Student: The target is a KTSC domain-containing protein from Thiotrichales, possibly just one domain of it: MQYYQNLSGKSGVSTYAVSDDAILVEFRSGATYLYTEAQVGKANFSAMQALAKQGKGLSSFIARQVRKTFMKKFV

The starting binder is a nanobody: QVQLQESGGGLVQPGGSLRLSCAASGTLASIKLIGWYRQAPGKERELVASILRNGLTQYAESVEGRFTISRDNVKNTLYLQMNSLKPEDTAMYYCRDIIGNSWGQGTQVTVSS

Structure prediction before any mutation:
Amino acid sequence: MQYYQNLSGKSGVSTYAVSDDAILVEFRSGATYLYTEAQVGKANFSAMQALAKQGKGLSSFIARQVRKTFMKKFV
Amino acid sequence: QVQLQESGGGLVQPGGSLRLSCAASGTLASIKLIGWYRQAPGKERELVASILRNGLTQYAESVEGRFTISRDNVKNTLYLQMNSLKPEDTAMYYCRDIIGNSWGQGTQVTVSS
Repeated sequence: MQYYQNLSGKSGVSTYAVSDDAILVEFRSGATYLYTEAQVGKANFSAMQALAKQGKGLSSFIARQVRKTFMKKFV
Repeated sequence: QVQLQESGGGLVQPGGSLRLSCAASGTLASIKLIGWYRQAPGKERELVASILRNGLTQYAESVEGRFTISRDNVKNTLYLQMNSLKPEDTAMYYCRDIIGNSWGQGTQVTVSS
């Protein structure tokens, strides 16, 4: 896991990890979600990788473009 | 770098059970996210279940309630307990270090009457 820079200062994202076809996102609440390219599509996945690395806009992108029905929360 | 080897596949009747094992060559406890994928003939590989280093799990909707992923960090082994098997569970099953992008060779599960 890498720390999310949180350049806005307002994001709930704490850490992330990326691979070729998956991104793992941990929020400051402790909630962890896996997003796969298969679930979100190629364009959305590429944007999420970029936003994670940039440190800004990831959580708002998820909320607007990646509906919660496409993500699986770890329990 | 981590080498993964699956075992425990076989032929089973509908409603039956199997337990798959995945032996890791390195320290399983160091793997952030490990899971099971499956690939049926003519289909793409799909994520079936995964488990975080801290023990939290997730499952595909098609297997939830029937399959259980677990791991034994002392034996360096990941498990998939598969209950109430259906013909649509027939596939080659693969173990994967999902973030590290290492795959096992696969073990065949066939559910047929």

Where do they meet?

Tutor: The site spans target strands, including Ala17, Ala22, Leu24, Thr32 and Leu34, and loop residues such as Met1, Ser19, Asp21 and Lys72 to Val75. Numbering is sequential along each chain, not by an antibody scheme. All structures and outcomes here are model predictions, so experiments might disagree.

In the binder's CDR1, Lys32 rests on target Met1, and Leu33 on Leu34 and Phe74. In CDR2, Leu52, Leu56 and Gln58 surround target Phe74, while Thr57 makes a backbone hydrogen bond with Val75. In CDR3, Arg96 forms a salt bridge with target Asp21, and Ile99 touches Ala17. Each round makes swaps in the best binder so far, the template.

Student: Would glutamine 58 to histidine, with isoleucine 98 to tryptophan, strengthen the grip?

Tutor: No, the predicted grip weakens. Ile98 only grazes target Ser19 and Ala22, whereas tryptophan lies against both, plus Asp21 and Leu34. But binder positions 58 and 33 both lose target Leu34. The big ring may displace useful packing, though either swap could be responsible.

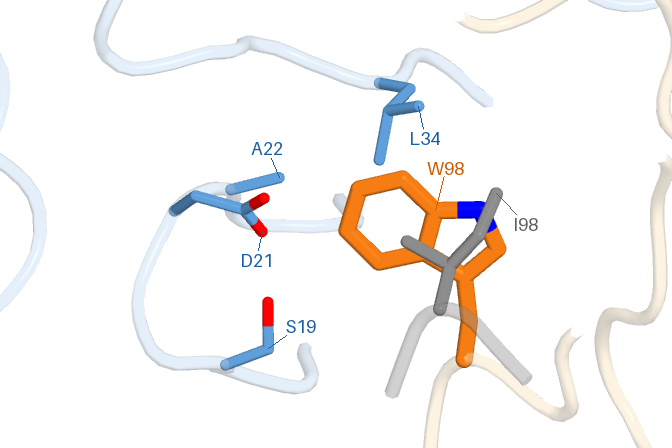
Isoleucine 98 to tryptophan near Ser19, Asp21, Ala22 and Leu34, with the old side chain gray, the new one orange and target residues blue. In every panel, a dashed line is a polar contact in that particular model; only those that persist from model to model count as bonds in the text.

Student: Is leucine 52 to tryptophan, with threonine 57 to alanine, an improvement?

Tutor: No, it's predicted to be a large step backward, with no reliable binding arrangement. Leu52 fits against target Leu24, Thr32 and Phe74, where tryptophan may be too bulky. Alanine retains the backbone atoms that bond to Val75, but we can't separate the effects.

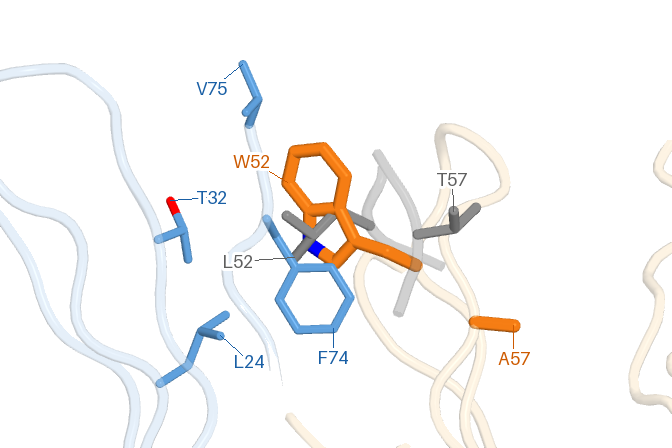
Leucine 52 to tryptophan and threonine 57 to alanine, with target Leu24, Thr32, Phe74 and Val75.

Student: What's expected from serine 50 to asparagine and glutamine 58 to glutamate?

Tutor: Binding is likely much impaired, and the model can't place the binder with confidence. In the template, both residues border target Phe74, Ser50 only lightly. A larger polar group or a new charge there might be costly.

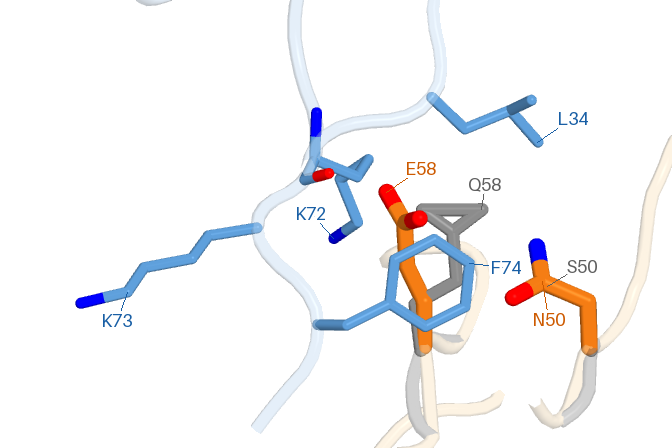
Serine 50 to asparagine and glutamine 58 to glutamate, laid onto the earlier pose, with target Leu34, Lys72, Lys73 and Phe74.

Student: Do lysine 32 to leucine and isoleucine 34 to methionine compromise binding?

Tutor: They don't; they strengthen it in the prediction. Leu32 keeps target Met1 and adds Leu24, hydrophobic neighbors that plausibly suit leucine better than lysine. Binder position 34 has no stable contact before or after. Elsewhere, Ser50 settles against target Phe74, Gln58 hydrogen-bonds to the backbone of target Lys72, and Glu64 forms a salt bridge with that lysine. The pair shares the credit, and both enter the template.

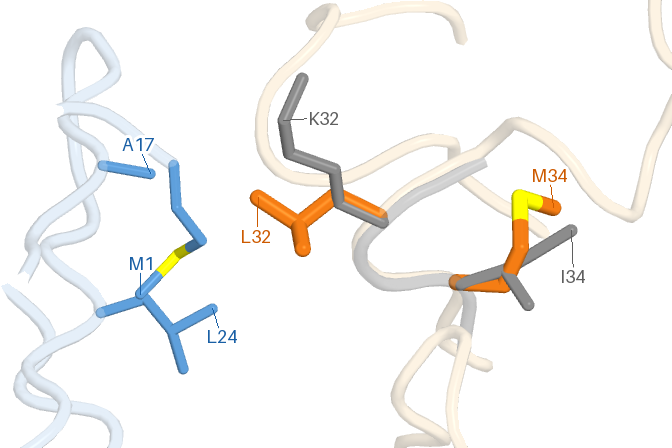
Lysine 32 to leucine and isoleucine 34 to methionine, with target Met1, Ala17 and Leu24.

Student: How do leucine 33 to phenylalanine and leucine 52 to isoleucine affect affinity?

Tutor: Predicted affinity decreases. Phe33 adds target Leu24 to Leu34 and Phe74, and Ile52 keeps leucine's partners. However, binder Leu32 loses Leu24, and the hydrogen bond and salt bridge to target Lys72 disappear. The altered shapes may shift how the binder sits.

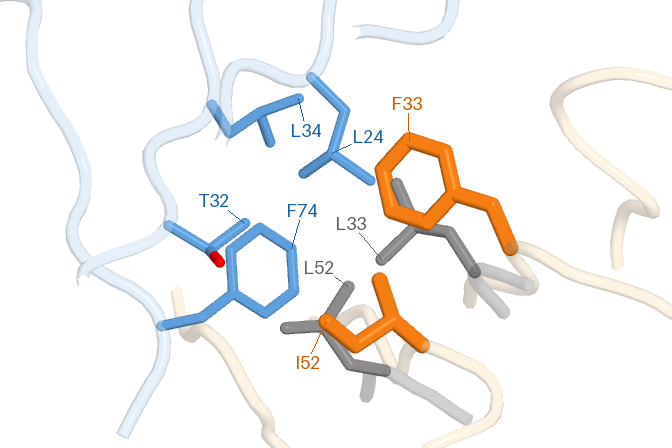
Leucine 33 to phenylalanine and leucine 52 to isoleucine, with target Leu24, Thr32, Leu34 and Phe74.

Student: Would serine 50 to phenylalanine and asparagine 101 to tyrosine tighten the hold?

Tutor: No, the modelled hold is far weaker, and no dependable complex emerges. Ser50 already meets target Phe74, so there may be no room for a ring. Asn101 only skims target Asp20, and tyrosine's share of the loss is unknown.

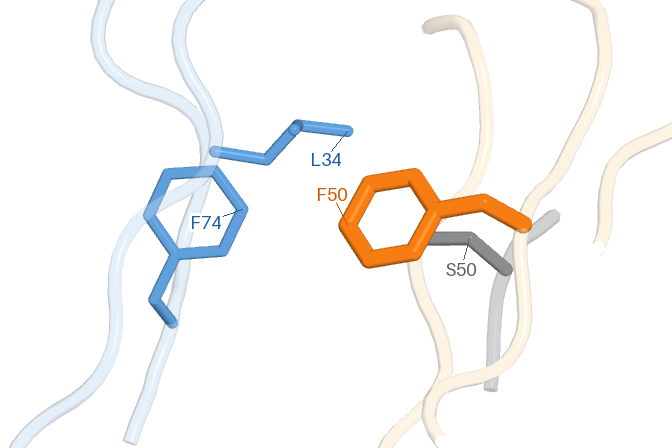
Serine 50 to phenylalanine, with target Leu34 and Phe74.

Student: Does leucine 33 to phenylalanine, with tyrosine 59 to asparagine, improve on the template?

Tutor: No, the prediction is a major setback, leaving the binder's placement uncertain. Tyr59 hardly reaches target Lys72, while Leu33 nestles against Leu34 and Phe74. Crowding at 33 is a reasonable suspicion, but unproven.

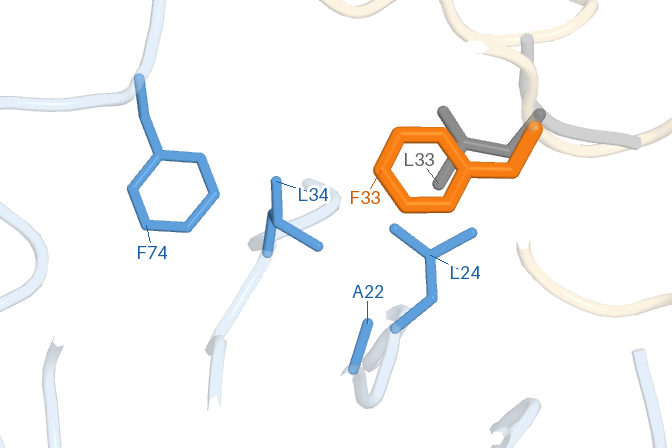
Leucine 33 to phenylalanine, with target Ala22, Leu24, Leu34 and Phe74.

Student: What should I expect from tyrosine 59 to aspartate alone?

Tutor: Binding is likely comparable, so the template stays. Aspartate turns a faint contact with target Lys72 into a salt bridge, and binder Glu61 also meets that lysine. Exposed charge pairs often gain little, because water already satisfies both partners.

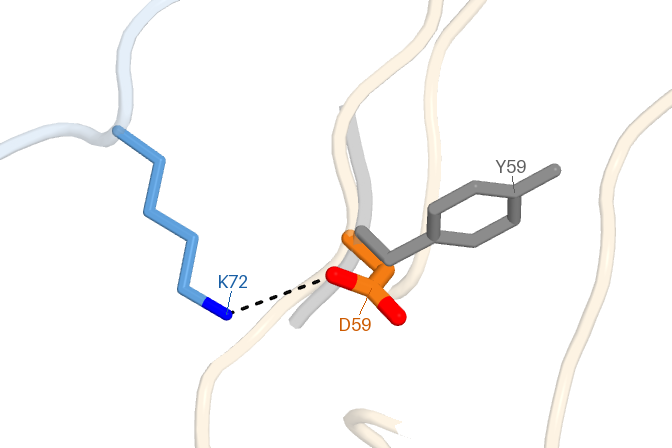
Tyrosine 59 to aspartate, with target Lys72.

Student: Is binding compromised by leucine 33 to asparagine with leucine 52 to phenylalanine?

Tutor: Yes, severely in the prediction, which finds no trustworthy arrangement. Both leucines lie against target Phe74. One becomes polar and the other bulkier, and either change could spoil that hydrophobic fit.

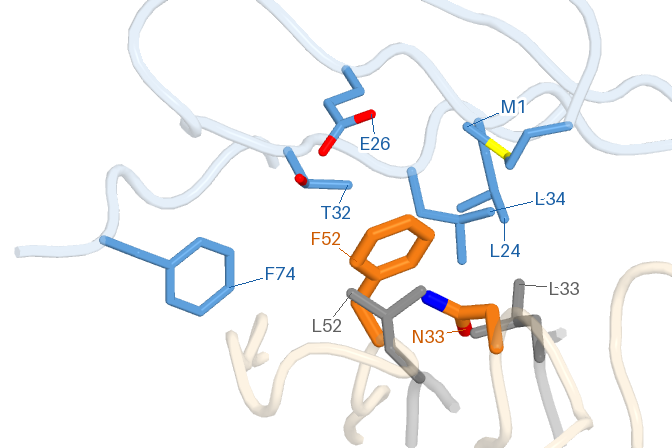
Leucine 33 to asparagine and leucine 52 to phenylalanine, with target Met1, Leu24, Glu26, Thr32, Leu34 and Phe74.

Student: What does isoleucine 99 to methionine do to affinity?

Tutor: Computed affinity increases. Isoleucine reaches only target Ala17, while methionine covers Ala17, Val18, Ser19, Ala22 and Leu24. Binder Leu33 also gains Leu24. A long, flexible, unbranched side chain seems able to follow this stretch of small and hydrophobic residues. The swap stands alone, so it earns the credit, and Met99 joins the template.

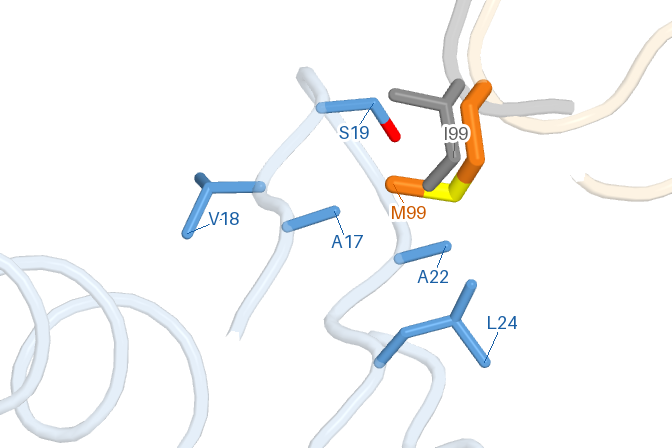
Isoleucine 99 to methionine, with target Ala17, Val18, Ser19, Ala22 and Leu24.

Student: Would leucine 33 to aspartate strengthen the grip?

Tutor: No, the predicted grip weakens drastically, and no convincing complex forms. Leu33 sits among target Leu24, Leu34 and Phe74. Aspartate would probably have to shed water there with no positive partner to compensate. This single swap shows that position 33 matters in itself.

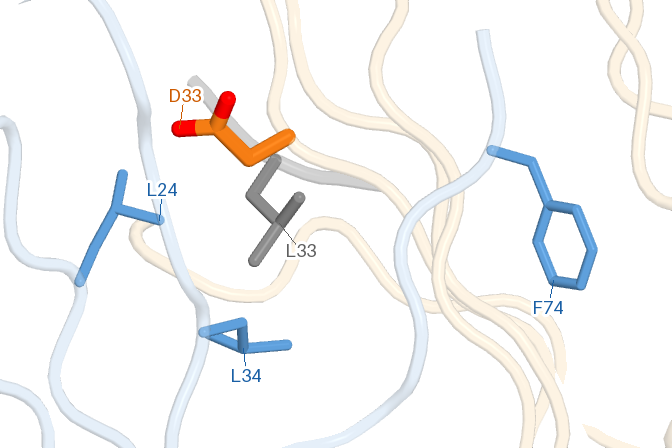
Leucine 33 to aspartate, with target Leu24, Leu34 and Phe74.

Student: Is arginine 53 to serine an improvement?

Tutor: No, it's predicted to be on par. Although it's in CDR2, neither side chain makes lasting contact with the target, which presumably explains the indifference.

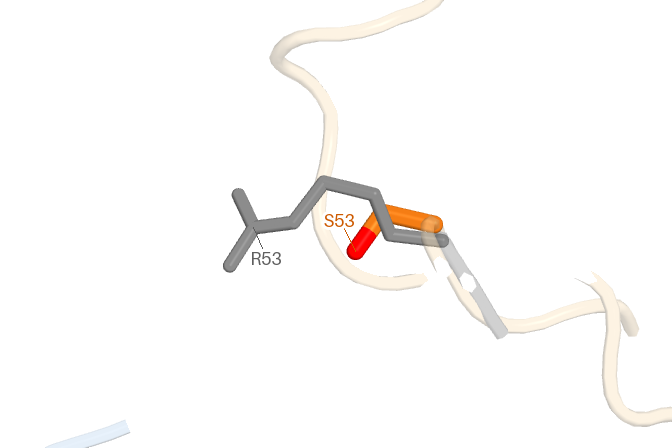
Arginine 53 to serine, with no target residue close enough to draw.

Student: What's the outlook for leucine 52 to phenylalanine with tyrosine 59 to glycine?

Tutor: Binding is likely heavily impaired. Phe52 retains target Leu24, Thr32 and Phe74, and Gly59 just brushes Lys72, which Tyr59 no longer reliably touches in this template. But two hydrogen bonds to the target's backbone go: Thr57's backbone link to Val75, and Gln58's to Lys72. The ring might push CDR2 away, or glycine might loosen it.

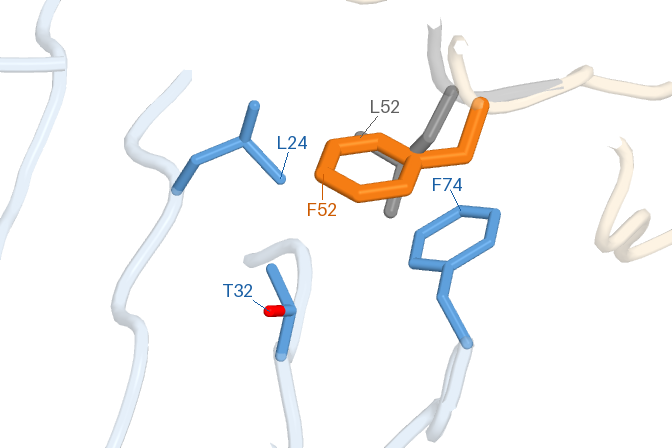
Leucine 52 to phenylalanine, with target Leu24, Thr32 and Phe74.

Student: Do glutamine 58 to glutamate and methionine 99 to leucine compromise binding?

Tutor: Yes, modelled binding suffers. Glu58 stays against target Lys72 and Phe74 but lacks the amide that donated a hydrogen bond to Lys72's backbone. Leu99 barely reaches the surface methionine covered, and binder Leu33 loses target Leu24. Leucine's shorter reach fits the earlier result at 99, though it isn't isolated here.

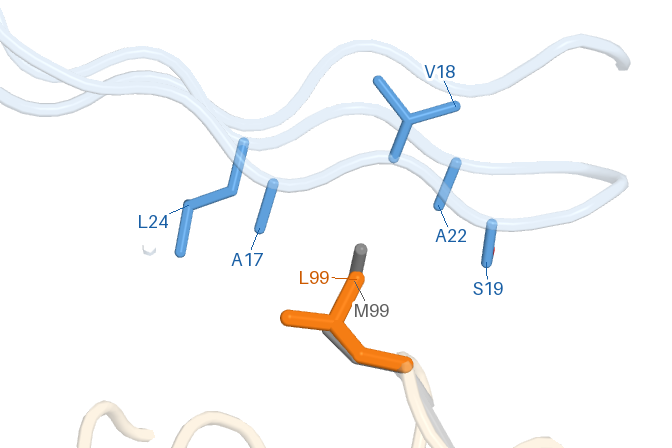
Methionine 99 to leucine, with target Ala17, Val18, Ser19, Ala22 and Leu24.

Student: How does affinity respond to serine 50 to glutamate and threonine 57 to valine?

Tutor: Predicted affinity falls sharply. Val57 keeps the backbone bond to target Val75 but loses a second one that threonine's hydroxyl makes in this template. Glu50 still touches target Phe74, putting a charge against a hydrophobic ring, which may be the greater cost.

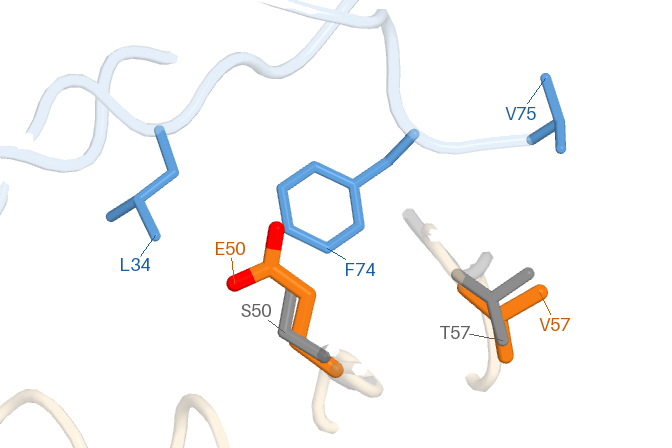
Serine 50 to glutamate and threonine 57 to valine, with target Leu34, Phe74 and Val75.

Student: Would leucine 56 to tyrosine give a firmer hold?

Tutor: No, predicted binding stays roughly where it is. Both side chains rest on target Phe74 and Val75. This spot apparently has room for a ring without rewarding it.

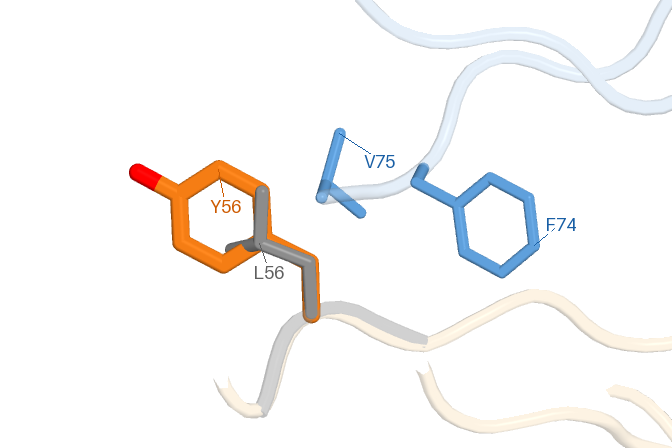
Leucine 56 to tyrosine, with target Phe74 and Val75.

Student: Does threonine 57 to isoleucine, with tyrosine 59 to arginine, beat the template?

Tutor: No, they're level in the prediction. Ile57 keeps the backbone bond to target Val75 and gives up the hydroxyl's, Arg59 finds no steady partner, and binder Ser50 eases off Phe74. The hydroxyl looks dispensable, which points toward Glu50 in the valine round.

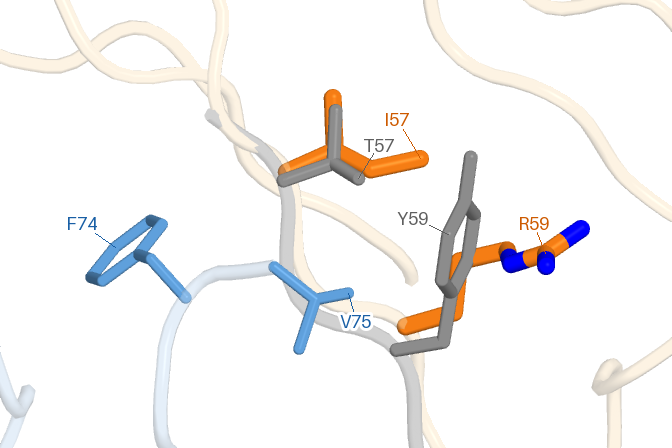
Threonine 57 to isoleucine and tyrosine 59 to arginine, with target Phe74 and Val75.

Student: What's expected of glutamine 58 to glutamate with tyrosine 59 to tryptophan?

Tutor: Binding is likely improved. Trp59 packs against target Val75, where tyrosine has no stable contact. Glu58 loses the hydrogen bond to target Lys72 but stays against it and Phe74, while binder Ser50 relaxes its contact with Phe74. The broad ring may supply the gain, and glutamate may suit the nearby positive charge, but neither is tested alone. Both enter the template. Glu58 also appears in two weaker variants, so its partner swap evidently matters.

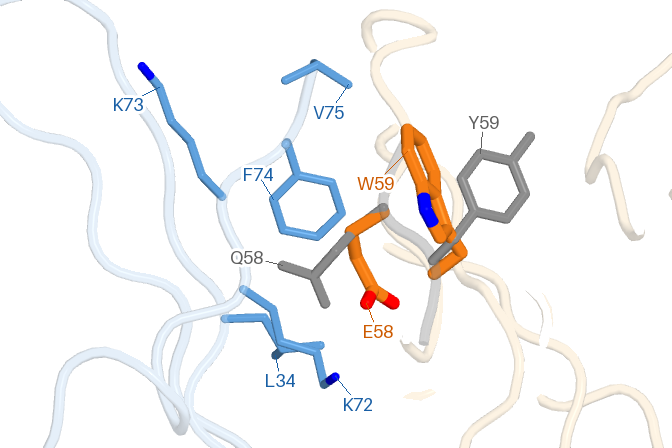
Glutamine 58 to glutamate and tyrosine 59 to tryptophan, with target Leu34, Lys72, Lys73, Phe74 and Val75.

Student: Do leucine 33 to isoleucine and serine 50 to alanine compromise binding?

Tutor: Yes, greatly, according to the prediction. Ile33 keeps target Leu34 and Phe74 but loses Leu24, while Ala50 sits closer against Phe74. Binder Glu58 loses Lys72, and Met99 trades Ser19 for Ile23. Isoleucine's earlier branching may disturb the fit, though these modest shifts don't fully explain so large a drop.

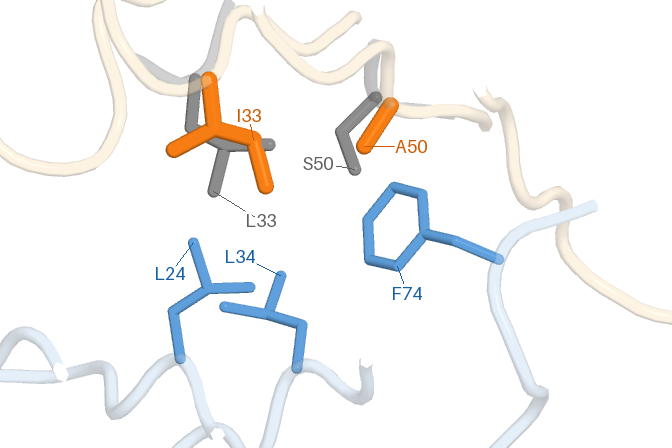
Leucine 33 to isoleucine and serine 50 to alanine, with target Leu24, Leu34 and Phe74.

Student: Which design comes out best overall?

Tutor: The template carrying Leu32, Met34, Glu58, Trp59 and Met99. It has a confidently modelled interface and is predicted to bind far better than the start: QVQLQESGGGLVQPGGSLRLSCAASGTLASILLMGWYRQAPGKERELVASILRNGLTEWAESVEGRFTISRDNVKNTLYLQMNSLKPEDTAMYYCRDIMGNSWGQGTQVTVSS

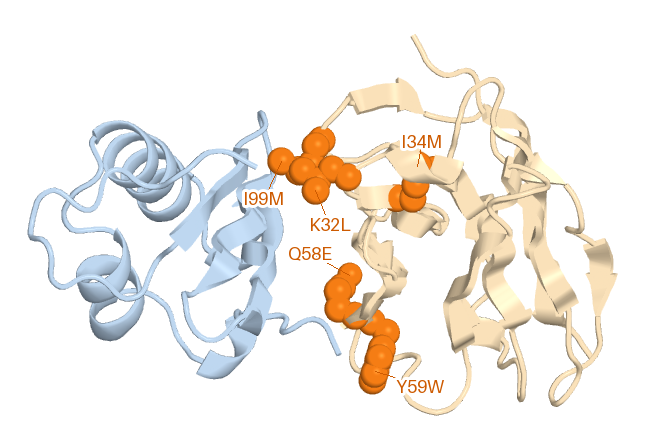
The final complex, target pale blue and binder pale orange, with side chains that differ from the start as orange spheres.

Student: So what does this target want from a binder?

Tutor: The predictions favor well-fitted hydrophobic side chains around target Leu24, Leu34 and Phe74. That means leucine at binder positions 33 and 52 and serine at 50. Every variant changing them fares worse, although only aspartate at 33 is tested alone.

They also favor extending that packing: flexible methionine at 99 along target Ala17 to Leu24, leucine at 32 beside Met1, and tryptophan at 59 on Val75. The last two are supported only alongside Met34 and Glu58, respectively. The best design keeps position 57's backbone bond to target Val75 and Arg96's salt bridge to Asp21, while positions 53 and 56 tolerate the swaps tried.

Avoid charge or extra bulk at 33, 50 and 52, and don't assume that an added salt bridge or a bigger contact patch will raise predicted affinity.